# Tuning a nanobody against a polyhydroxyalkanoic acid system protein

The target was a polyhydroxyalkanoic acid system family protein from Sphaerotilaceae, or possibly one domain of it.

Target sequence: MADLNLHRDHTLGLARARKVALKWAEDVEEKLDMECTIIEGDDEDVLEFRRSGVDGRMVVAATFFDLEAKLGFLLKPFVGQIEAEVRKQLDEALAKELAKAARPAAKPAKPAAKATRKK

Starting nanobody: DVQLVESGGGLVQPGGSLRLSCAASGFTSGIAMMGWFRQAPGKEREFIGSIDVATGIAFYAVSEKGRFTISRDNSKNTLYLQMNSLRPEDTAVYYCAAEYERDRVRYDHWGQGTLVTVSS

Predicted starting complex, target first:
């Protein structure tokens, strides 16, 4: 049974959702002393994370993230604060990915497209 | 096994300060988290806060914010609770607790407690 459950919908598709999950993993490793392991799948990834007093997993799907964690008894009183921080880090990672889609494209293929048109 | 022994309790005047100690012994390498609870007469046991042994990061119950400080001396396997600006309402038995992890199973350990009395 999980002490913490978090669901976040999105419309990114799996490839972009995976990038968000990897950014989330980097941030929680840095800020929350987590150890993260990603298991990629065809339709979904599973990101496992753990630290002293926390064991959890996140399902990374094309249209959602589902996160759950179990807490040790000395961290259970802070489940609301932990959930808020975990949600904040996920929302920040998602916002960064969405900001990339809003920027004018710096096409790495722009030189290749122009070279193609030289013919 | 793990043993936890609290000390440092006693009688203190309102507004005073006291530092409690909790010495850990036995198989201490498995301790992941330590913390403090208290139980006033006729009340349920109340969580004060905890500390991550590996990182030293402490977590506090909101009601105790600013008056109590949790710290640990890793070289002595000793947990501390510094209590300042004590009030009669802080009168309680104070308990040390530890979360021990072995083979991915979490166990809770408790000390026997130390009495703090805040009175004129």
């Amino acid at each position: 049974m999980a002490d913490l459950n978090l669901h976040r919908d999105h419309t990114l598709g799996l490839a972009r959702a995976r990038k968000v999950a990897l950014k989330w993993a980097e941030d929680v490793e840095e800020k929350l002393d987590m150890e993260c392991t990603i298991i990629e799948g065809d339709d979904e990834d599973v990101l496992e994370f753990r630290r002293s007093g926390v064991d959890g997993r996140m399902v990374v799907a094309a249209t959602f993230f589902d996160l759950e964690a179990k807490l040790g008894f000395l961290l259970k009183p802070f489940v609301g604060q932990i959930e808020a921080e975990v949600r904040k880090q996920l929302d920040e990672a998602l916002a960064k990915e969405l900001a990339k889609a809003a920027r004018p494209a710096a096409k790495p293929a722009k030189p290749a497209a122009k070279a193609t048109r030289k013919k | 096994d793990v043993q936890l022994v609290e000390s440092g309790g006693g009688l203190v005047q309102p507004g005073g300060s006291l530092r409690l100690s909790c010495a850990a012994s036995g198989f201490t390498s498995g301790i992941a988290m330590m913390g403090w609870f208290r139980q006033a007469p006729g009340k349920e046991r109340e969580f004060i806060g905890s500390i991550d042994v590996a990182t030293g990061i402490a977590f506090y119950a909101v009601s105790e914010k600013g008056r109590f400080t949790i710290s640990r001396d890793n070289s002595k396997n000793t947990l501390y609770l510094q209590m300042n600006s004590l009030r009669p309402e802080d009168t309680a038995v104070y308990y040390c607790a530890a979360e021990y992890e072995r083979d991915r199973v979490r166990y809770d350990h408790w000390g026997q407690g130390t009495l703090v009395t805040v009175s004129s």

The site had two kinds of surface. One target loop displayed the hydrophobic side chains of F73, L74, L75, P77 and F78. Beside it lay a polar stretch of the target, including acidic D33, E35, E48 and D55 and basic K31, R50 and R51.

All structures here were computed, and each change in binding reflects how a prediction model rated the variant's interface, with nothing measured. Every design was made from the best one so far, the incumbent. Numbering runs sequentially along each chain rather than by an antibody scheme, and all mutations are in the nanobody.

## Design 1: E99F

Nanobody E99, in CDR3, rested against target G72 and F73. With phenylalanine there, the design was predicted to bind far more weakly, and no reliable pose emerged. A ring next to target F73 might seem a natural partner, but it may not have fitted so close to the loop's backbone.

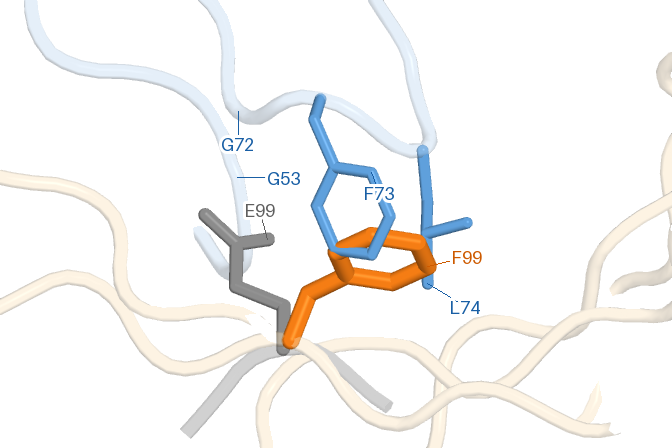
E99F near target G72, F73 and L74, with the old side chain in gray, the new one in orange and target residues in blue. In every panel, a dashed line is a polar contact in that particular model; the text counts only contacts that most of the models share.

## Design 2: E99Y

The same glutamate, beside target G72 and F73, became tyrosine. This was expected to hurt badly, and the nanobody's placement was uncertain. A hydroxyl on the ring apparently could not stand in for the carboxylate.

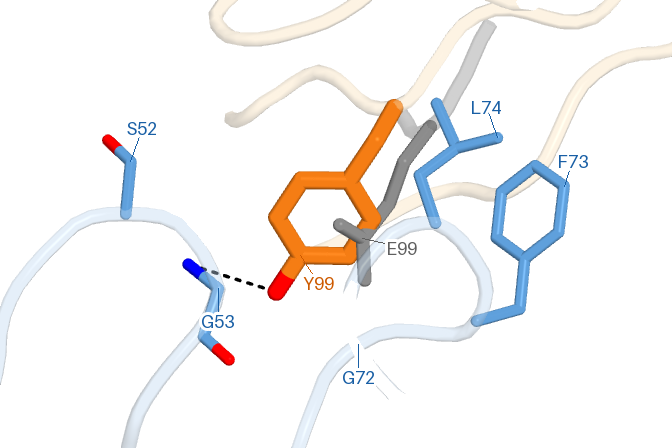
E99Y with target S52, G53, G72, F73 and L74.

## Design 3: I57R

In CDR2, I57 had no consistent contact with the target. Arginine in its place was predicted to bind more tightly, making this design the incumbent. The new side chain hydrogen-bonded to the backbone of target K31. Its length and polar tip probably let it reach a partner that isoleucine could not use.

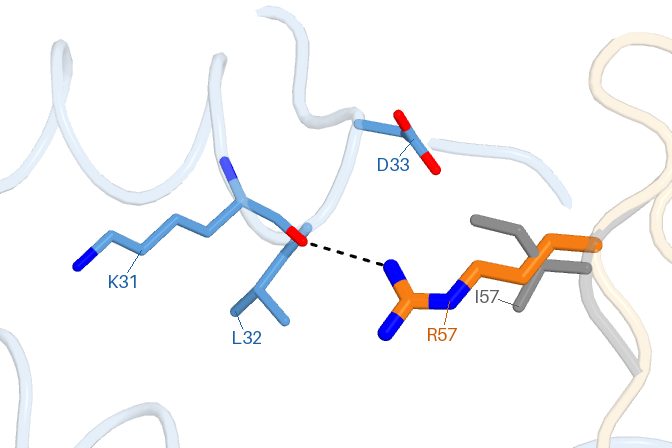
I57R with target K31, L32 and D33.

## Design 4: G35L

Leucine replaced CDR1's G35, which only grazed target L74. The prediction was for much weaker binding, with no dependable pose. Glycine has no side chain, so it may have been leaving room for the target's leucine or for neighboring nanobody residues.

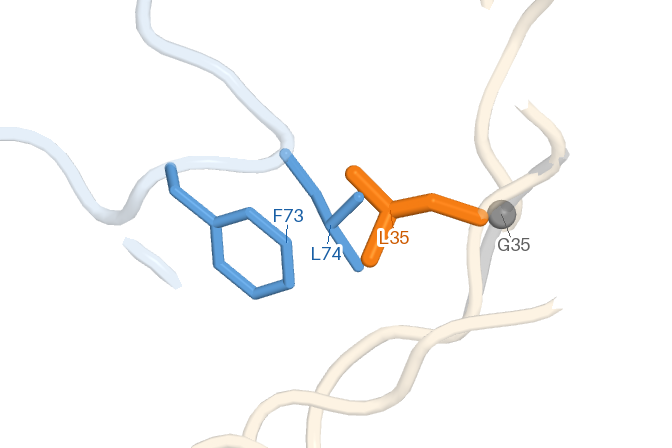
G35L beside target F73 and L74.

## Design 5: G35K

That glycine, at the fringe of target L74, was next changed to lysine. The mutation was expected to hurt severely, and the complex could not be modelled with confidence. Lysine is flexible, but it probably crowded the same space while bringing a charge up to a hydrophobic loop.

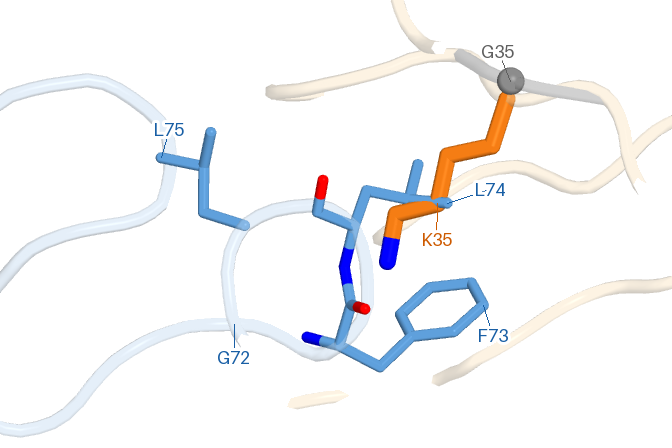
G35K with target G72, F73, L74 and L75.

## Design 6: S50I

S50 in CDR2 lay against target L74 and hydrogen-bonded to its backbone. The isoleucine variant was predicted to bind much more weakly and had no convincing pose. Isoleucine lacks the hydroxyl for that bond, and its branched bulk may also have held the loop away.

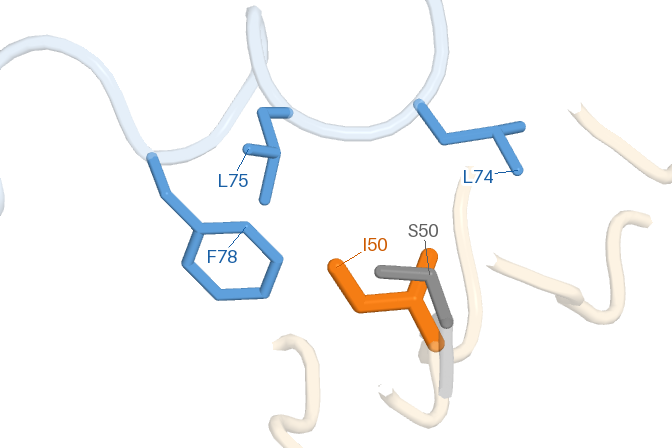
S50I with target L74, L75 and F78.

## Design 7: D108L

CDR3's D108, which touched target F73, became leucine. This was expected to hurt. Leucine reached both target F73 and L74, and nanobody E99 gained hydrogen bonds to their backbones, but nanobody F37 lost target F73 and nanobody M33 lost target S52. The loop may have settled less favorably despite the new contacts.

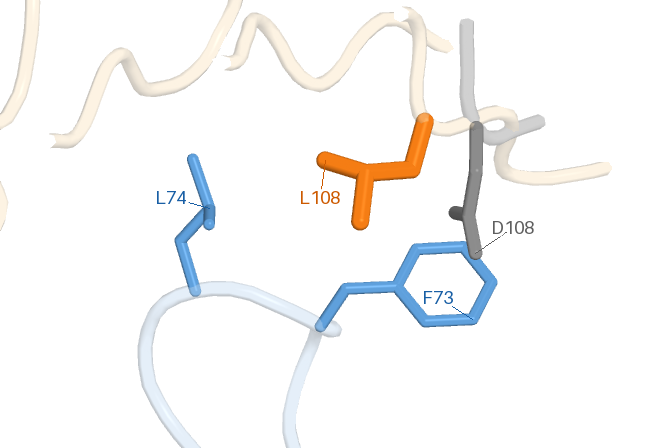
D108L beside target F73 and L74.

## Design 8: R106N

R106 in CDR3 formed a salt bridge with target D55, while sitting near the like charge of target R50. With asparagine, the nanobody was predicted to bind more weakly. The shorter, neutral side chain kept no regular target contact, suggesting that arginine's reach and charge had been worth the nearby repulsion.

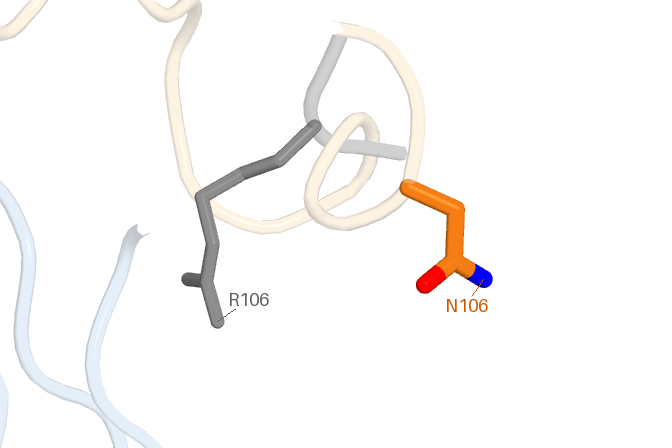
R106N on the nanobody, with no target residue close enough to be drawn.

## Design 9: E99S

Serine replaced nanobody E99, which in the incumbent leaned on target F73. Much weaker binding was predicted, and the pose was unresolved. Since a small residue fared as poorly as the rings, crowding alone seemed an insufficient explanation for this position.

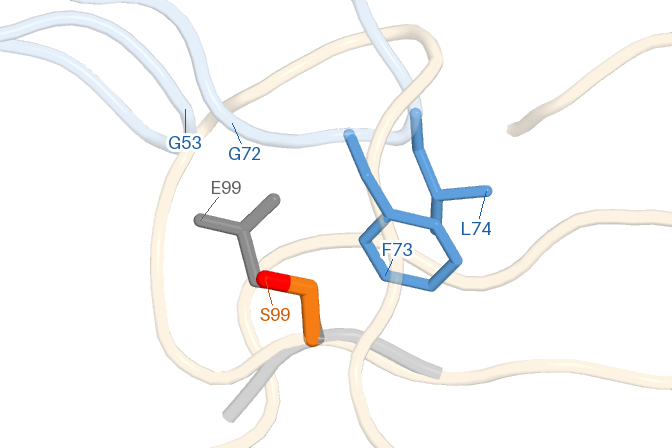
E99S with target G53, G72, F73 and L74.

## Design 10: A54K

A54 in CDR2 had no lasting partner on the target. Lysine was expected to help, and it joined I57R in the incumbent. It formed a salt bridge with target E35, so the gain plausibly came from extending a positive charge toward an acid beyond alanine's reach.

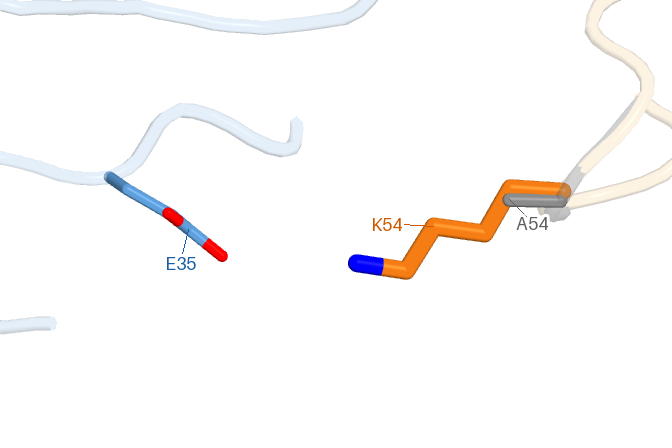
A54K with target E35.

## Design 11: D108S

Nanobody D108, next to target F73, was trimmed to serine. The design was predicted to bind far more weakly, with no trustworthy pose. Serine gave up both charge and size, which may explain why it cost more than leucine had.

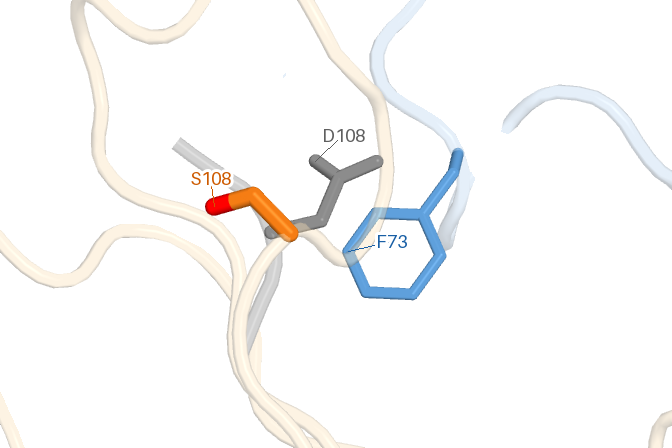
D108S beside target F73.

## Design 12: M33F

M33 in CDR1 nestled against target S52, L74 and L75. Swapping it for phenylalanine was expected to hurt greatly. The ring kept both target leucines and touched target G53 instead of S52. These contacts did not explain so large a loss, though flexible methionine may have followed the surface better than a rigid ring.

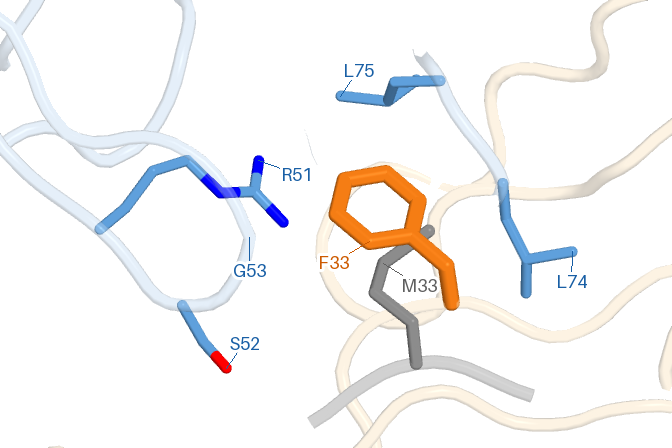
M33F with target R51, S52, G53, L74 and L75.

## Design 13: E99T

Threonine took the place of nanobody E99, the neighbor of target F73. Predicted binding was far weaker, and no clear pose was found. With large and small replacements all faring badly, the position appeared to need glutamate's charge, its shape or both.

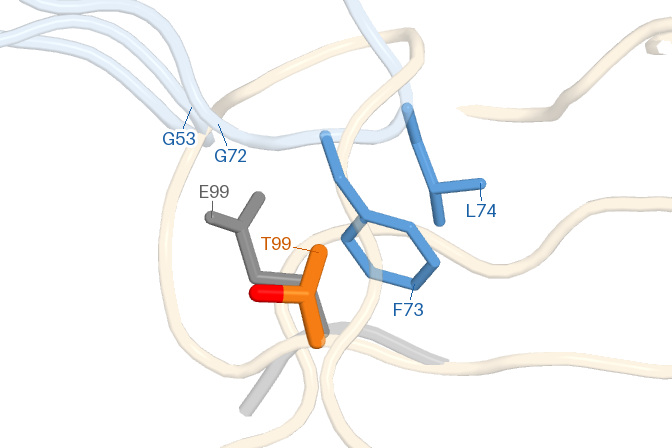
E99T with target G53, G72, F73 and L74.

## Design 14: G30L/A32T/Y100S

Of these nanobody positions, A32 in CDR1 touched target S52, while G30 in CDR1 and Y100 in CDR3 had no persistent target contact. The triple mutant was predicted to bind more tightly and became the incumbent, retaining I57R and A54K.

Threonine still touched target S52, the new leucine and serine found no stable partners, and nanobody R104 came to rest against target R50. A shift in the nanobody's loops may have been responsible, but no single mutation could be credited.

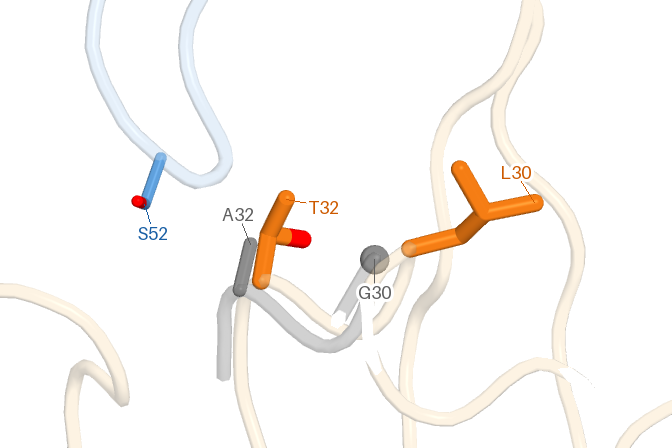
A32T and G30L with target S52.

## Design 15: S50N/T55D/D108Y

Nanobody S50 both hydrogen-bonded to and pressed against target L74, while nanobody T55 and D108 touched target D33 and F73, respectively. Changing them together was expected to hurt badly.

Asparagine kept the backbone bond but lost the packing, the new aspartate lost contact, and tyrosine stayed on target F73. Nanobody D52 also lost its hydrogen bond to target S52. Repulsion between the new aspartate and target D33 may have contributed, though the effects could not be separated.

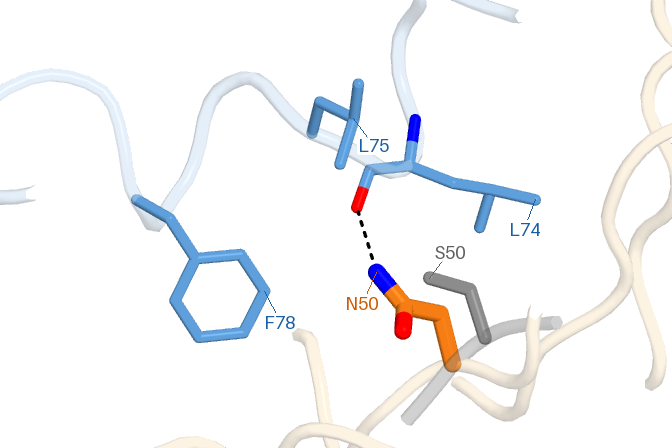
S50N with target L74, L75 and F78.

## Design 16: D108F

Here nanobody D108, against target F73, became phenylalanine. The variant was predicted to bind more weakly. The ring maintained that contact, and nanobody E99 gained one with target G72. As with leucine, hydrophobic bulk seemed to make up only partly for the missing aspartate.

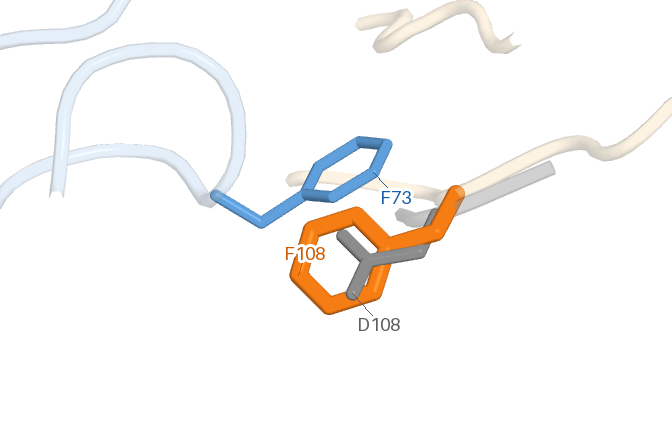
D108F beside target F73.

## Design 17: D52W

D52 in CDR2 made a salt bridge with target R51 and a hydrogen bond to target S52, despite lying near acidic target D33. Tryptophan was expected to hurt severely. It lay against target R51 and L75 without either polar bond. Nanobody R57 lost a salt bridge it had by then formed with target D33, and nanobody F59 lost target L75, so the large ring probably disturbed its neighbors too.

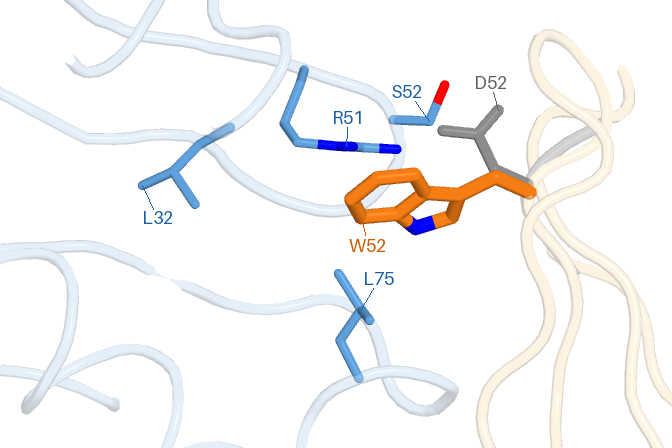
D52W with target L32, R51, S52 and L75.

## Design 18: G35D

Nanobody G35, just brushing target L74, became aspartate. The design was predicted to bind much more weakly and could not be placed reliably. Hydrophobic, basic and acidic side chains had all been costly here, pointing to a lack of space as the likely cause.

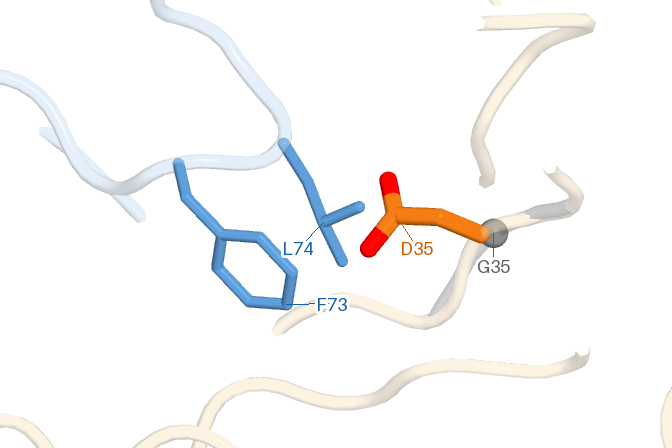
G35D beside target F73 and L74.

## Design 19: D52Y/E101D/D108F

Nanobody D52 paired with target R51 and S52, CDR3's E101 formed a salt bridge with target R50, and nanobody D108 touched target F73. Replacing all three was expected to hurt greatly, and no credible pose remained. D108F had been unfavorable alone, and altering two salt-bridging residues may have added to the loss, but their shares were unknown.

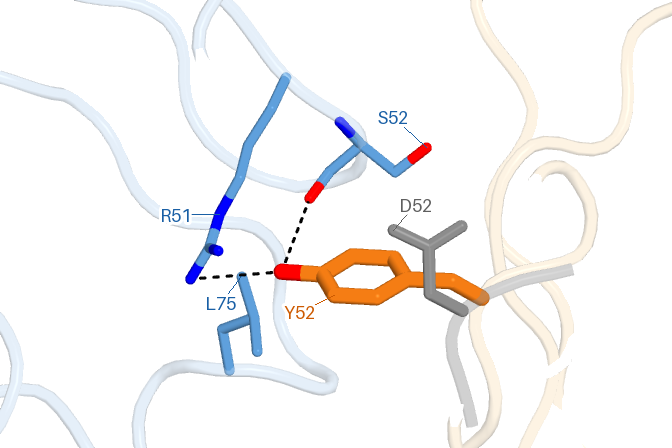
D52Y with target R51, S52 and L75.

## The best design and what the predictions favored

Design 14 was the best overall. It carried G30L/A32T/A54K/I57R/Y100S and was predicted to bind far more tightly than the start, with a confidently modelled interface.

Final sequence: DVQLVESGGGLVQPGGSLRLSCAASGFTSLITMMGWFRQAPGKEREFIGSIDVKTGRAFYAVSEKGRFTISRDNSKNTLYLQMNSLRPEDTAVYYCAAESERDRVRYDHWGQGTLVTVSS

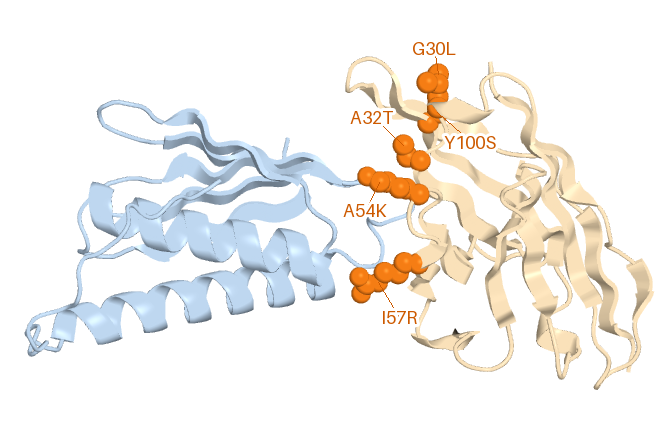
The whole final complex, with the target in pale blue, the nanobody in pale orange and side chains that differ from the start as orange spheres.

The predictions favored a closely fitted cradle for the target's hydrophobic loop. Nanobody F37, A97, E99, D108 and W110 surrounded target F73, while nanobody M33, F47, S50 and F59 covered target L74, L75, P77 and F78. Among the residues tried, the nanobody did best with flexible methionine at 33, glycine at 35, a small hydrogen-bonding serine at 50, glutamate at 99 and aspartate at 108.

On the polar surface, they favored complementary charges, with nanobody D52 facing target R51 and nanobody E101 facing target R50. Long basic side chains were preferred at nanobody positions 54, 57 and 106, although their partners varied. In the final model, nanobody R57 paired with target D33, and the earlier salt bridges from nanobody K54 and R106 were no longer evident.

The changes to avoid, according to these predictions, were adding bulk around the hydrophobic loop and removing the nanobody's acids at 52, 99 and 108. The better-ranked designs left that core intact and changed positions around its rim.